Interviewer: The target is a Rieske domain-containing protein from Candidatus Marinimicrobia: MTNQDAWTNVCPVRDIPKGEGRNFMINGLNVVIFHSNKGFFCRSGLCKHNNVKLELGRISGDVVTCPFHNWQYQISTGKGVSPDWTQLDCYPLEIRSDDIWVQAGKPHNAMDDAIDTSRYNW

The starting design is a 70-residue minibinder: GPPPSLSPAELRRYREAVLRLLRRWARRGEFNYTEEEAVAYFTRYFPNRRLARIVREVFRKVRREAAAAR

Co-folded model of the target and the binder:
């Protein structure tokens, strides 16, 4: 059983320059740490469409675009931009002495994720 | 539901994304993988023979670029 309150020292901030994302395996979870124009954010690491690692996405400002069907997510909120009914899981992130720390346990998500998955109809 | 079948445009965009990432890793001295490790890394959660072939081709290209730059 994983301690979901534990913080993990992931990497130095300089390992993820602005405009980049990098996937990590933390406590059995695949997450992505993005450096958007709004700062650093930790999100679920796989695109909801094809399970492609989102570090492969292209970042413009605060939006990441997955390469397959150009599904887009707003990095700072995890919310889908196109399509707008998707949501990435969000995990707490702190910067401590130029290192990125993440609490990647079970996500503390709004009910929107559950609603979106129950309404998945393609 | 499962993702749709892969089109040529999807494969091209995937190739470009993998190439961009592997070149970034190579420039930063982080390109210390075997070919099979790279294939497993990129295709673990979406296994597909055409994607694996793309990763192999791109990996070999970047390895040649890195060797030529030394």
């Amino acid at each position: 059983m994983t301690n979901q309150d534990a913080w993990t020292n992931v990497c130095p901030v300089r390992d993820i320059p602005k405009g980049e994302g990098r996937n990590f395996m933390i406590n059995g979870l695949n997450v992505v740490i993005f450096h958007s124009n709004k700062g650093f954010f930790c999100r679920s690491g796989l695109c909801k469409h094809n399970n492609v690692k989102l570090e492969l996405g292209r970042i413009s400002g605060d939006v990441v675009t997955c390469p397959f069907h150009n599904w887009q997510y707003q990095i700072s909120t995890g919310k889908g931009v196109s399509p707008d009914w998707t949501q990435l899981d969000c995990y707490p992130l702190e910067i401590r002495s130029d290192d990125i720390w993440v609490q990647a346990g079970k996500p503390h998500n709004a009910m929107d994720d559950a609603i979106d998955t129950s309404r998945y109809n393609w | 539901g499962p993702p749709p079948s892969l089109s040529p445009a999807e494969l091209r965009r995937y190739r470009e994304a993998v190439l961009r990432l592997l070149r970034r890793w190579a420039r930063r001295g982080e390109f210390n993988y075997t070919e099979e490790e790279a294939v497993a890394y990129f295709t673990r959660y979406f296994p597909n023979r055409r994607l694996a072939r793309i990763v192999r081709e791109v990996f070999r290209k970047v390895r040649r670029e890195a060797a030529a730059a030394r």

Where do they meet?

Designer: The binder's first two helices and nearby loops cover the target's Leu56, Pro67 and Phe68, with the target's charged Glu20, Arg22, Lys53 and Glu55 also in the site. Every structure and effect here is computed, with no experimental confirmation.

Interviewer: Swaps are in the binder, each compared with the best design so far. Is binding lost with Leu21→Val?

Designer: Yes, predicted binding declines. Leucine, in helix 1, rests against the target's Glu55 and Leu56. The shorter valine keeps only Leu56 and the binder shifts, suggesting that reach matters here.

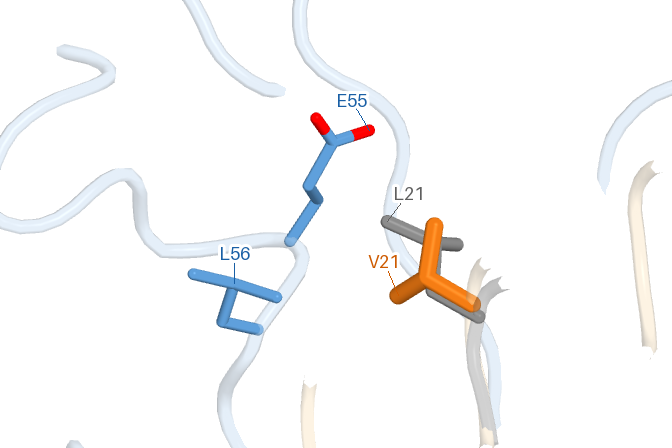
Leu21→Val by target Glu55 and Leu56, with the old binder laid onto the new pose, the old side chain gray, the new orange and the target blue. These views use one predicted model apiece and draw its polar contacts as dashes; the description keeps to bonds found in a majority of the models.

Interviewer: Does Arg13→Leu + Ala17→Val + Leu51→Asp compromise binding?

Designer: Yes, severely, in the prediction. In helix 1, Arg13 hydrogen-bonds to the target backbone at Pro67 and Phe68, and Ala17 nestles against target Leu56 and Pro67. Leu51, in helix 3, touches target Phe68. The mutant has no reliable placement, and no single swap can be blamed.

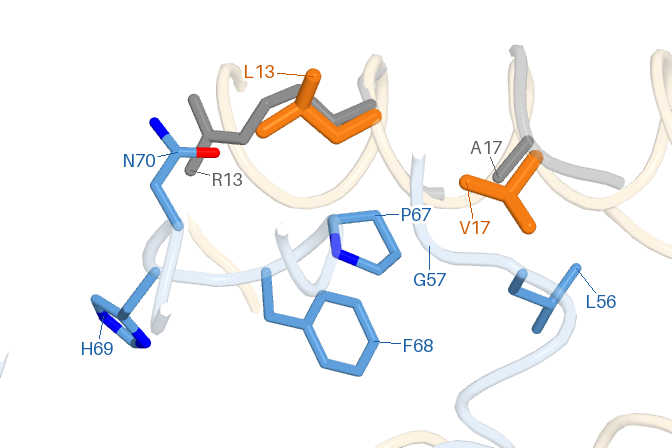
Arg13→Leu + Ala17→Val laid onto the earlier pose, near target Leu56, Pro67 and Phe68.

Interviewer: Is Ala17→Gly worth pursuing?

Designer: No, it is predicted to bind worse, with an uncertain pose. Glycine removes the methyl group that meets the target's Leu56 and Pro67, and may also loosen the helix.

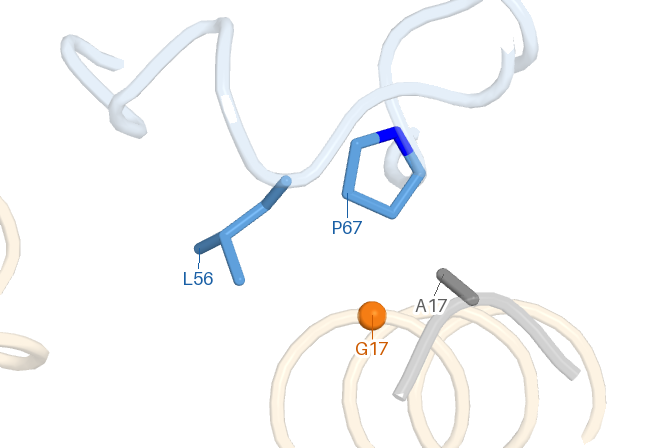
Ala17→Gly beside target Leu56 and Pro67.

Interviewer: Is binding lower or higher after Glu10→Asp + Leu21→Val + Phe46→Tyr?

Designer: Lower, as modelled, with no dependable pose. Glu10, in helix 1, hydrogen-bonds to the target's His69, while Phe46, in a loop, lies against target Asn50 and Phe68. Leu21→Val is unfavorable alone, so the other two swaps remain hard to judge.

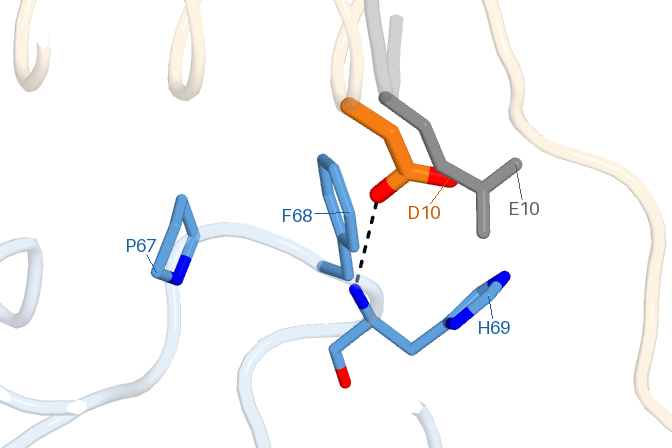
Glu10→Asp near target Pro67, Phe68 and His69.

Interviewer: Does the binder bind better with Arg13→Lys?

Designer: No, the prediction is far worse, and the binder finds no clear position. Lysine keeps the charge, so the likely loss is arginine's broad guanidinium group, which can hydrogen-bond to the target backbone at both Pro67 and Phe68.

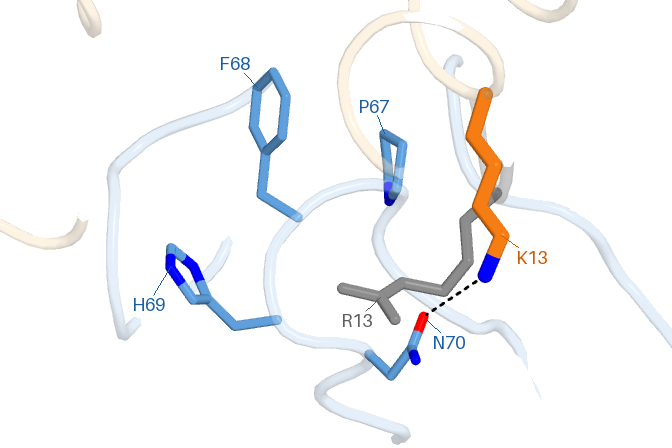
Arg13→Lys near target Pro67, Phe68, His69 and Asn70.

Interviewer: Is binding lost with Arg28→Tyr + Tyr45→Lys + Phe46→Leu?

Designer: Yes, predicted binding drops sharply, leaving the pose in doubt. Arg28, in helix 1, forms a salt bridge with the target's Glu20, and the loop residue Tyr45 lies against target Leu46 and Lys53. The mutant removes that bridge and two aromatic rings and may set lysine against lysine, but I can't separate those effects.

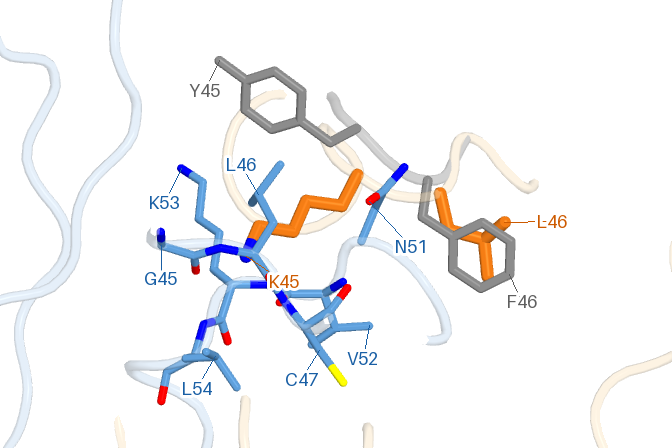
Tyr45→Lys + Phe46→Leu laid onto the earlier pose, near target Leu46, Asn51 and Lys53.

Interviewer: Does Arg20→Lys compromise binding?

Designer: No, it is predicted to roughly match the best design so far, which is still the start. This helix 1 arginine hydrogen-bonds to the backbone of target Leu56 but sits near the like-charged target Arg58. Lysine makes no lasting contact, so perhaps a benefit and a penalty disappear together.

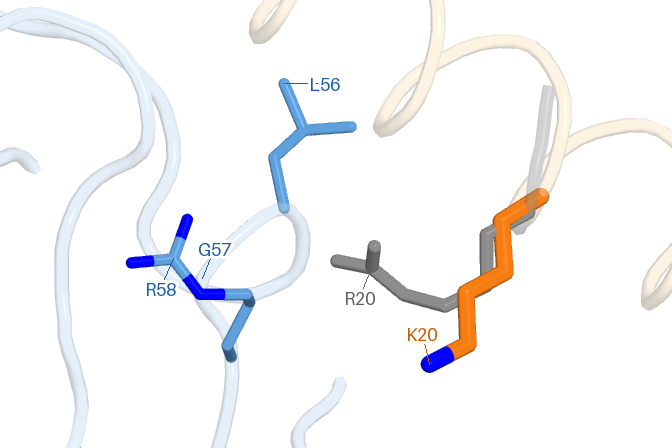
Arg20→Lys near target Leu56, Gly57 and Arg58.

Interviewer: Is Tyr45→His worth pursuing?

Designer: No, modelled binding is far worse, with no trustworthy pose. The smaller ring may cover the target's Leu46 and Lys53 less well, without offering a negative charge in return.

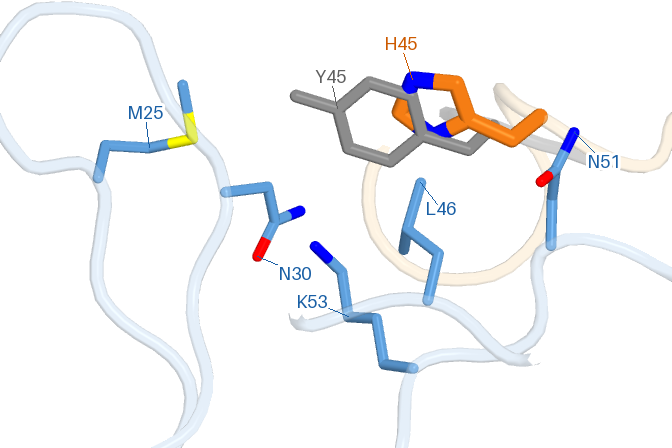
Tyr45→His near target Leu46, Asn51 and Lys53.

Interviewer: Is binding lower or higher after Arg44→Glu?

Designer: Much higher, by prediction. The arginine, in helix 2, has no stable contact with the target. Glutamate lies against the target's Lys53 and forms a salt bridge, so complementary charge probably explains the gain. This becomes the best design so far.

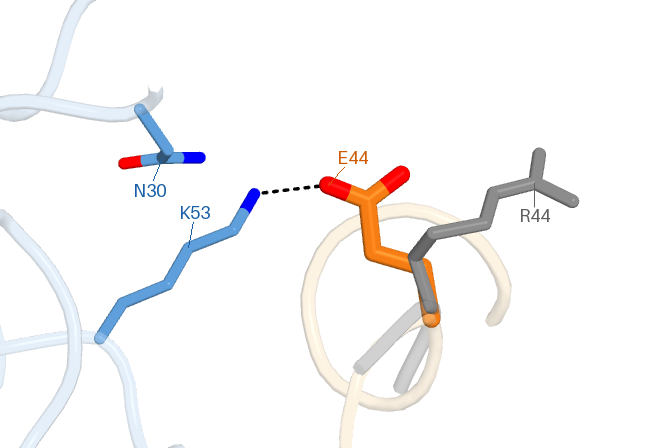
Arg44→Glu near target Asn30 and Lys53.

Interviewer: With Glu44 in place, does it bind better with Ala17→Gly?

Designer: No, the computed result is far worse. Glycine loses the target's Pro67 and only grazes its Leu56, while the binder's Arg13 loses its backbone hydrogen bond to target Phe68. The methyl group seems to help seat this stretch of helix.

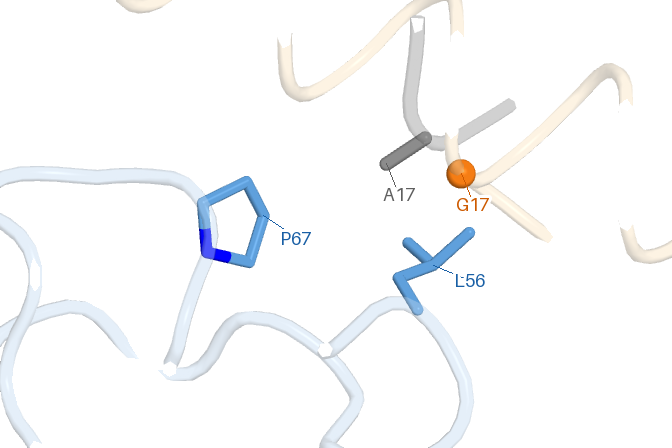
Ala17→Gly beside target Leu56 and Pro67.

Interviewer: Is binding lost with Ala17→Asp + Arg28→Lys + Tyr45→Asn?

Designer: Yes, predicted binding falls steeply, and the placement is unreliable. Aspartate brings charge to the target's nonpolar Leu56 and Pro67, lysine alters the partner of target Glu20, and asparagine removes the ring against target Leu46. Any of them could contribute.

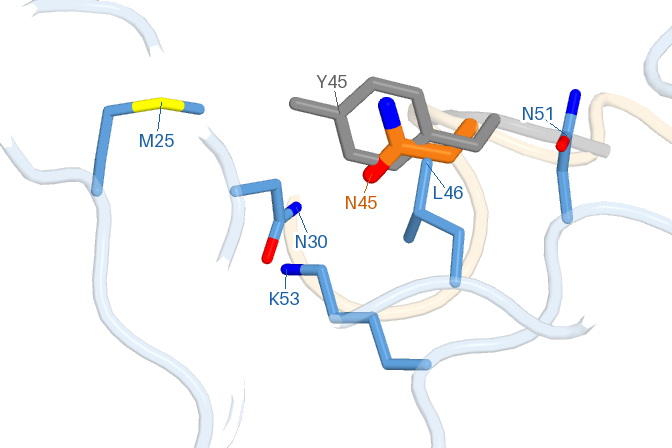
Tyr45→Asn near target Leu46, Asn51 and Lys53.

Interviewer: Does Leu21→Val compromise the Glu44 design?

Designer: Yes, it is predicted to weaken binding. Valine only brushes the target's Glu55 and Leu56, where leucine fits against both. New hydrogen bonds from binder Arg24 and Arg28 to the target backbone apparently don't compensate.

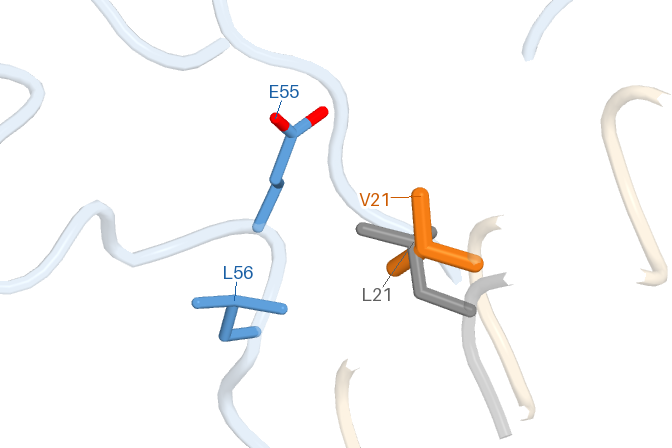
Leu21→Val beside target Glu55 and Leu56.

Interviewer: Is Tyr45→Asp worth pursuing?

Designer: Not for binding; the prediction is about unchanged. Aspartate still touches the target's Leu46 and forms a salt bridge with its Lys53, though binder Glu44 no longer nestles against that lysine. Charge may make up for the lost ring, at least with Glu44 present. Tyr45 stays.

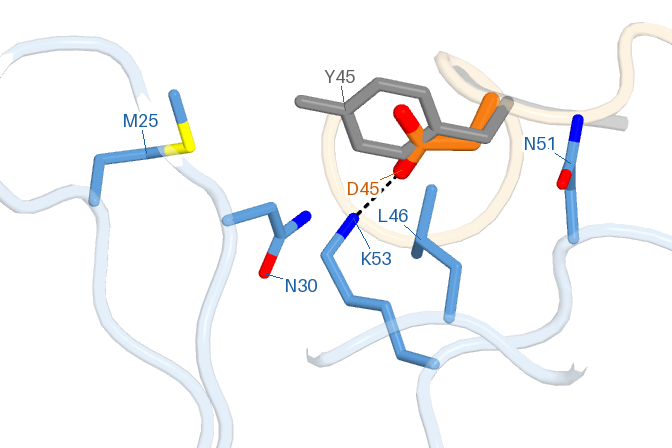
Tyr45→Asp near target Leu46, Asn51 and Lys53.

Interviewer: Is binding lower or higher after Arg20→Asp?

Designer: Neither; predicted binding is essentially the same. Aspartate gives up the hydrogen bond to target Leu56 and never settles against target Arg58, despite the opposite charge. Taken with the lysine mutant, this suggests the position contributes little overall.

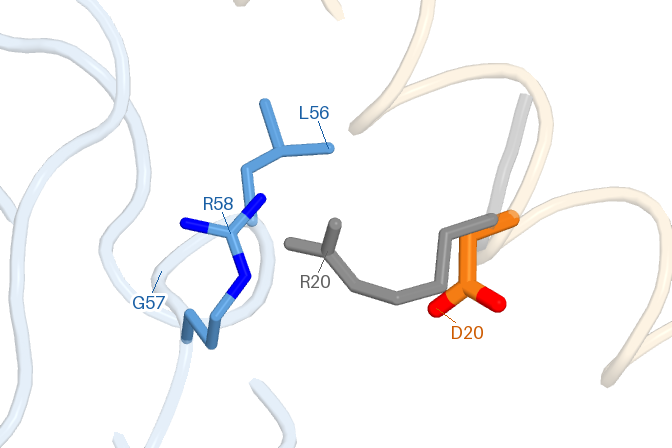
Arg20→Asp near target Leu56, Gly57 and Arg58.

Interviewer: Does it bind better with Arg13→Tyr + Tyr14→Phe + Leu21→Lys?

Designer: No, it is modelled as far worse, with no convincing pose. These helix 1 swaps remove arginine's bonds to the target backbone, take a hydroxyl off the ring touching target Phe68, and put charge beside target Leu56. Earlier mutants make positions 13 and 21 the likelier causes, though neither is isolated here.

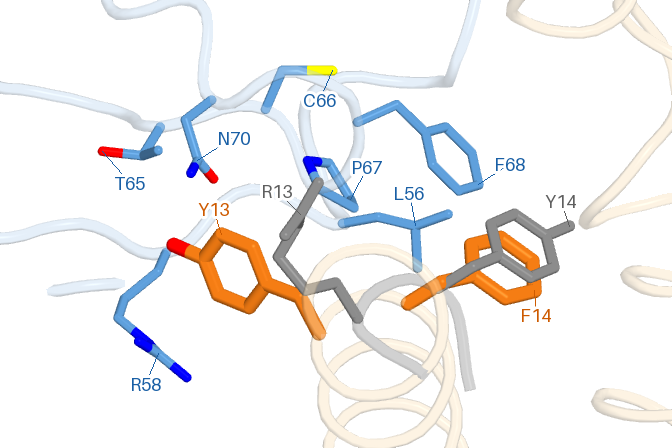
Arg13→Tyr + Tyr14→Phe near target Leu56, Pro67 and Phe68.

Interviewer: Is binding lost with Trp25→His?

Designer: No, predicted binding improves. The tryptophan, in helix 1, only skims the target's Arg22 and Glu55, and histidine makes no persistent contact. Binder Val18 now meets target Leu56, but it also does in the neutral Arg20→Asp mutant, so the contacts don't explain the gain. His25 joins Glu44 in the best design so far.

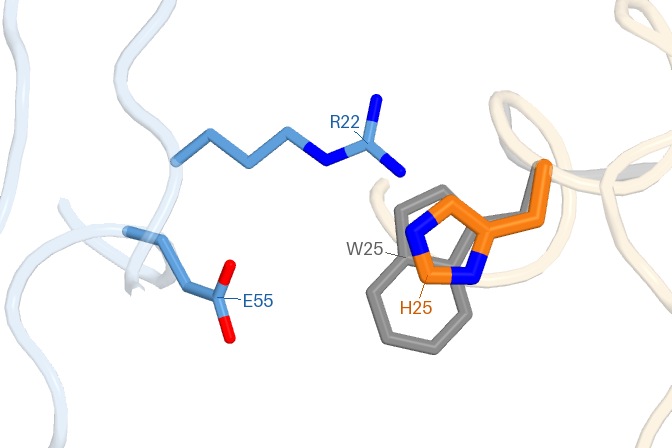
Trp25→His near target Arg22 and Glu55.

Interviewer: Does Phe42→Gln compromise binding?

Designer: Yes, the predicted loss is large, and the pose becomes uncertain. Phe42, in helix 2, presses against the target's Leu56. Polar glutamine is probably a poor partner for that hydrocarbon side chain.

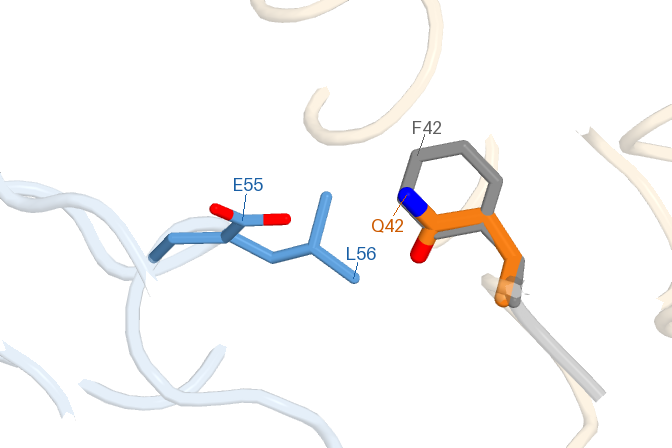
Phe42→Gln beside target Glu55 and Leu56.

Interviewer: Is Arg24→Leu worth pursuing?

Designer: No, it is expected to bind worse. Arg24, in helix 1, both touches the target's Glu20 and forms a salt bridge with it. Leucine keeps only the touch, which points to the charge as the useful part.

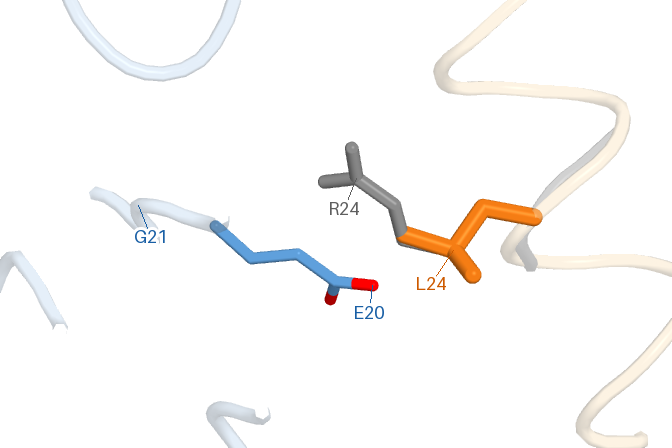
Arg24→Leu beside target Glu20 and Gly21.

Interviewer: Is binding lower or higher after Leu6→Val + Glu10→Asp + Phe46→Met?

Designer: Higher, as predicted, so all three are kept. Valine, in the opening loop, retains leucine's contact with target Phe68. Aspartate keeps the hydrogen bond to target His69 and now touches Phe68 rather than resting on the histidine. Methionine reaches target Asn50 and Phe68, where the previous best design's phenylalanine meets only Phe68. Binder Arg13 and Tyr45 also gain hydrogen bonds to target Asn70 and Asn51, respectively. The fit around Phe68 may be better, but no one swap can take the credit.

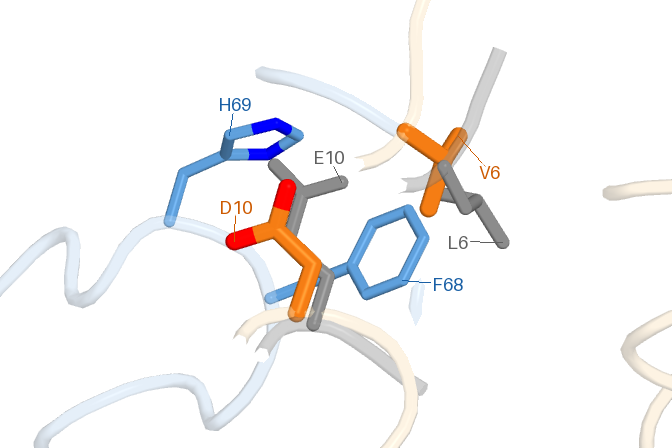
Glu10→Asp + Leu6→Val beside target Phe68 and His69.

Interviewer: Which design is best overall?

Designer: The one with Leu6→Val + Glu10→Asp + Trp25→His + Arg44→Glu + Phe46→Met. It is predicted to bind far better than the start, with a confidently modelled interface.

Its sequence is: GPPPSVSPADLRRYREAVLRLLRRHARRGEFNYTEEEAVAYFTEYMPNRRLARIVREVFRKVRREAAAAR

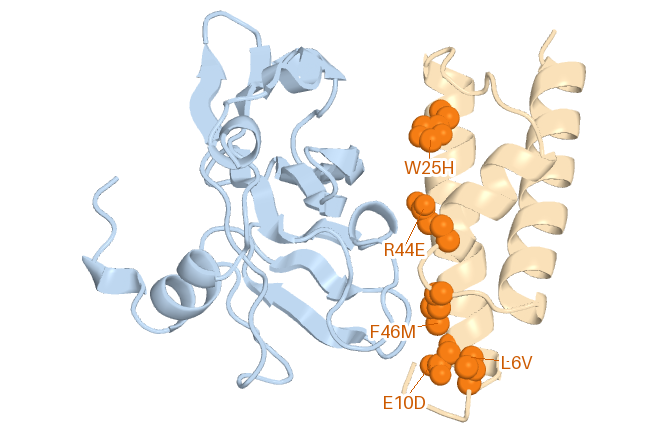
The final complex, with the target pale blue, the binder pale orange and side chains that differ from the start as orange spheres.

Interviewer: What does this target want from a binder?

Designer: The predictions favor nonpolar cover for the target's Leu56 from binder Ala17, Leu21 and Phe42. Binder Val6, Tyr14, Met46 and Leu51 surround target Phe68, with Asp10 bonding to target His69, though none of those is changed alone. Binder position 13 favors arginine for its hydrogen bonds to the target backbone around Pro67.

They also favor matched charges: glutamate at binder position 44 for target Lys53, and arginine at 24 for target Glu20, which binder Arg28 also pairs with. Binder position 45 takes tyrosine or, alongside Glu44, aspartate. Position 25 does better with histidine than tryptophan, and position 20 is tolerant.

In the binder, they argue against shrinking Ala17 or Leu21, making Phe42 polar, removing Arg24's charge, or putting histidine at 45 or lysine at 13.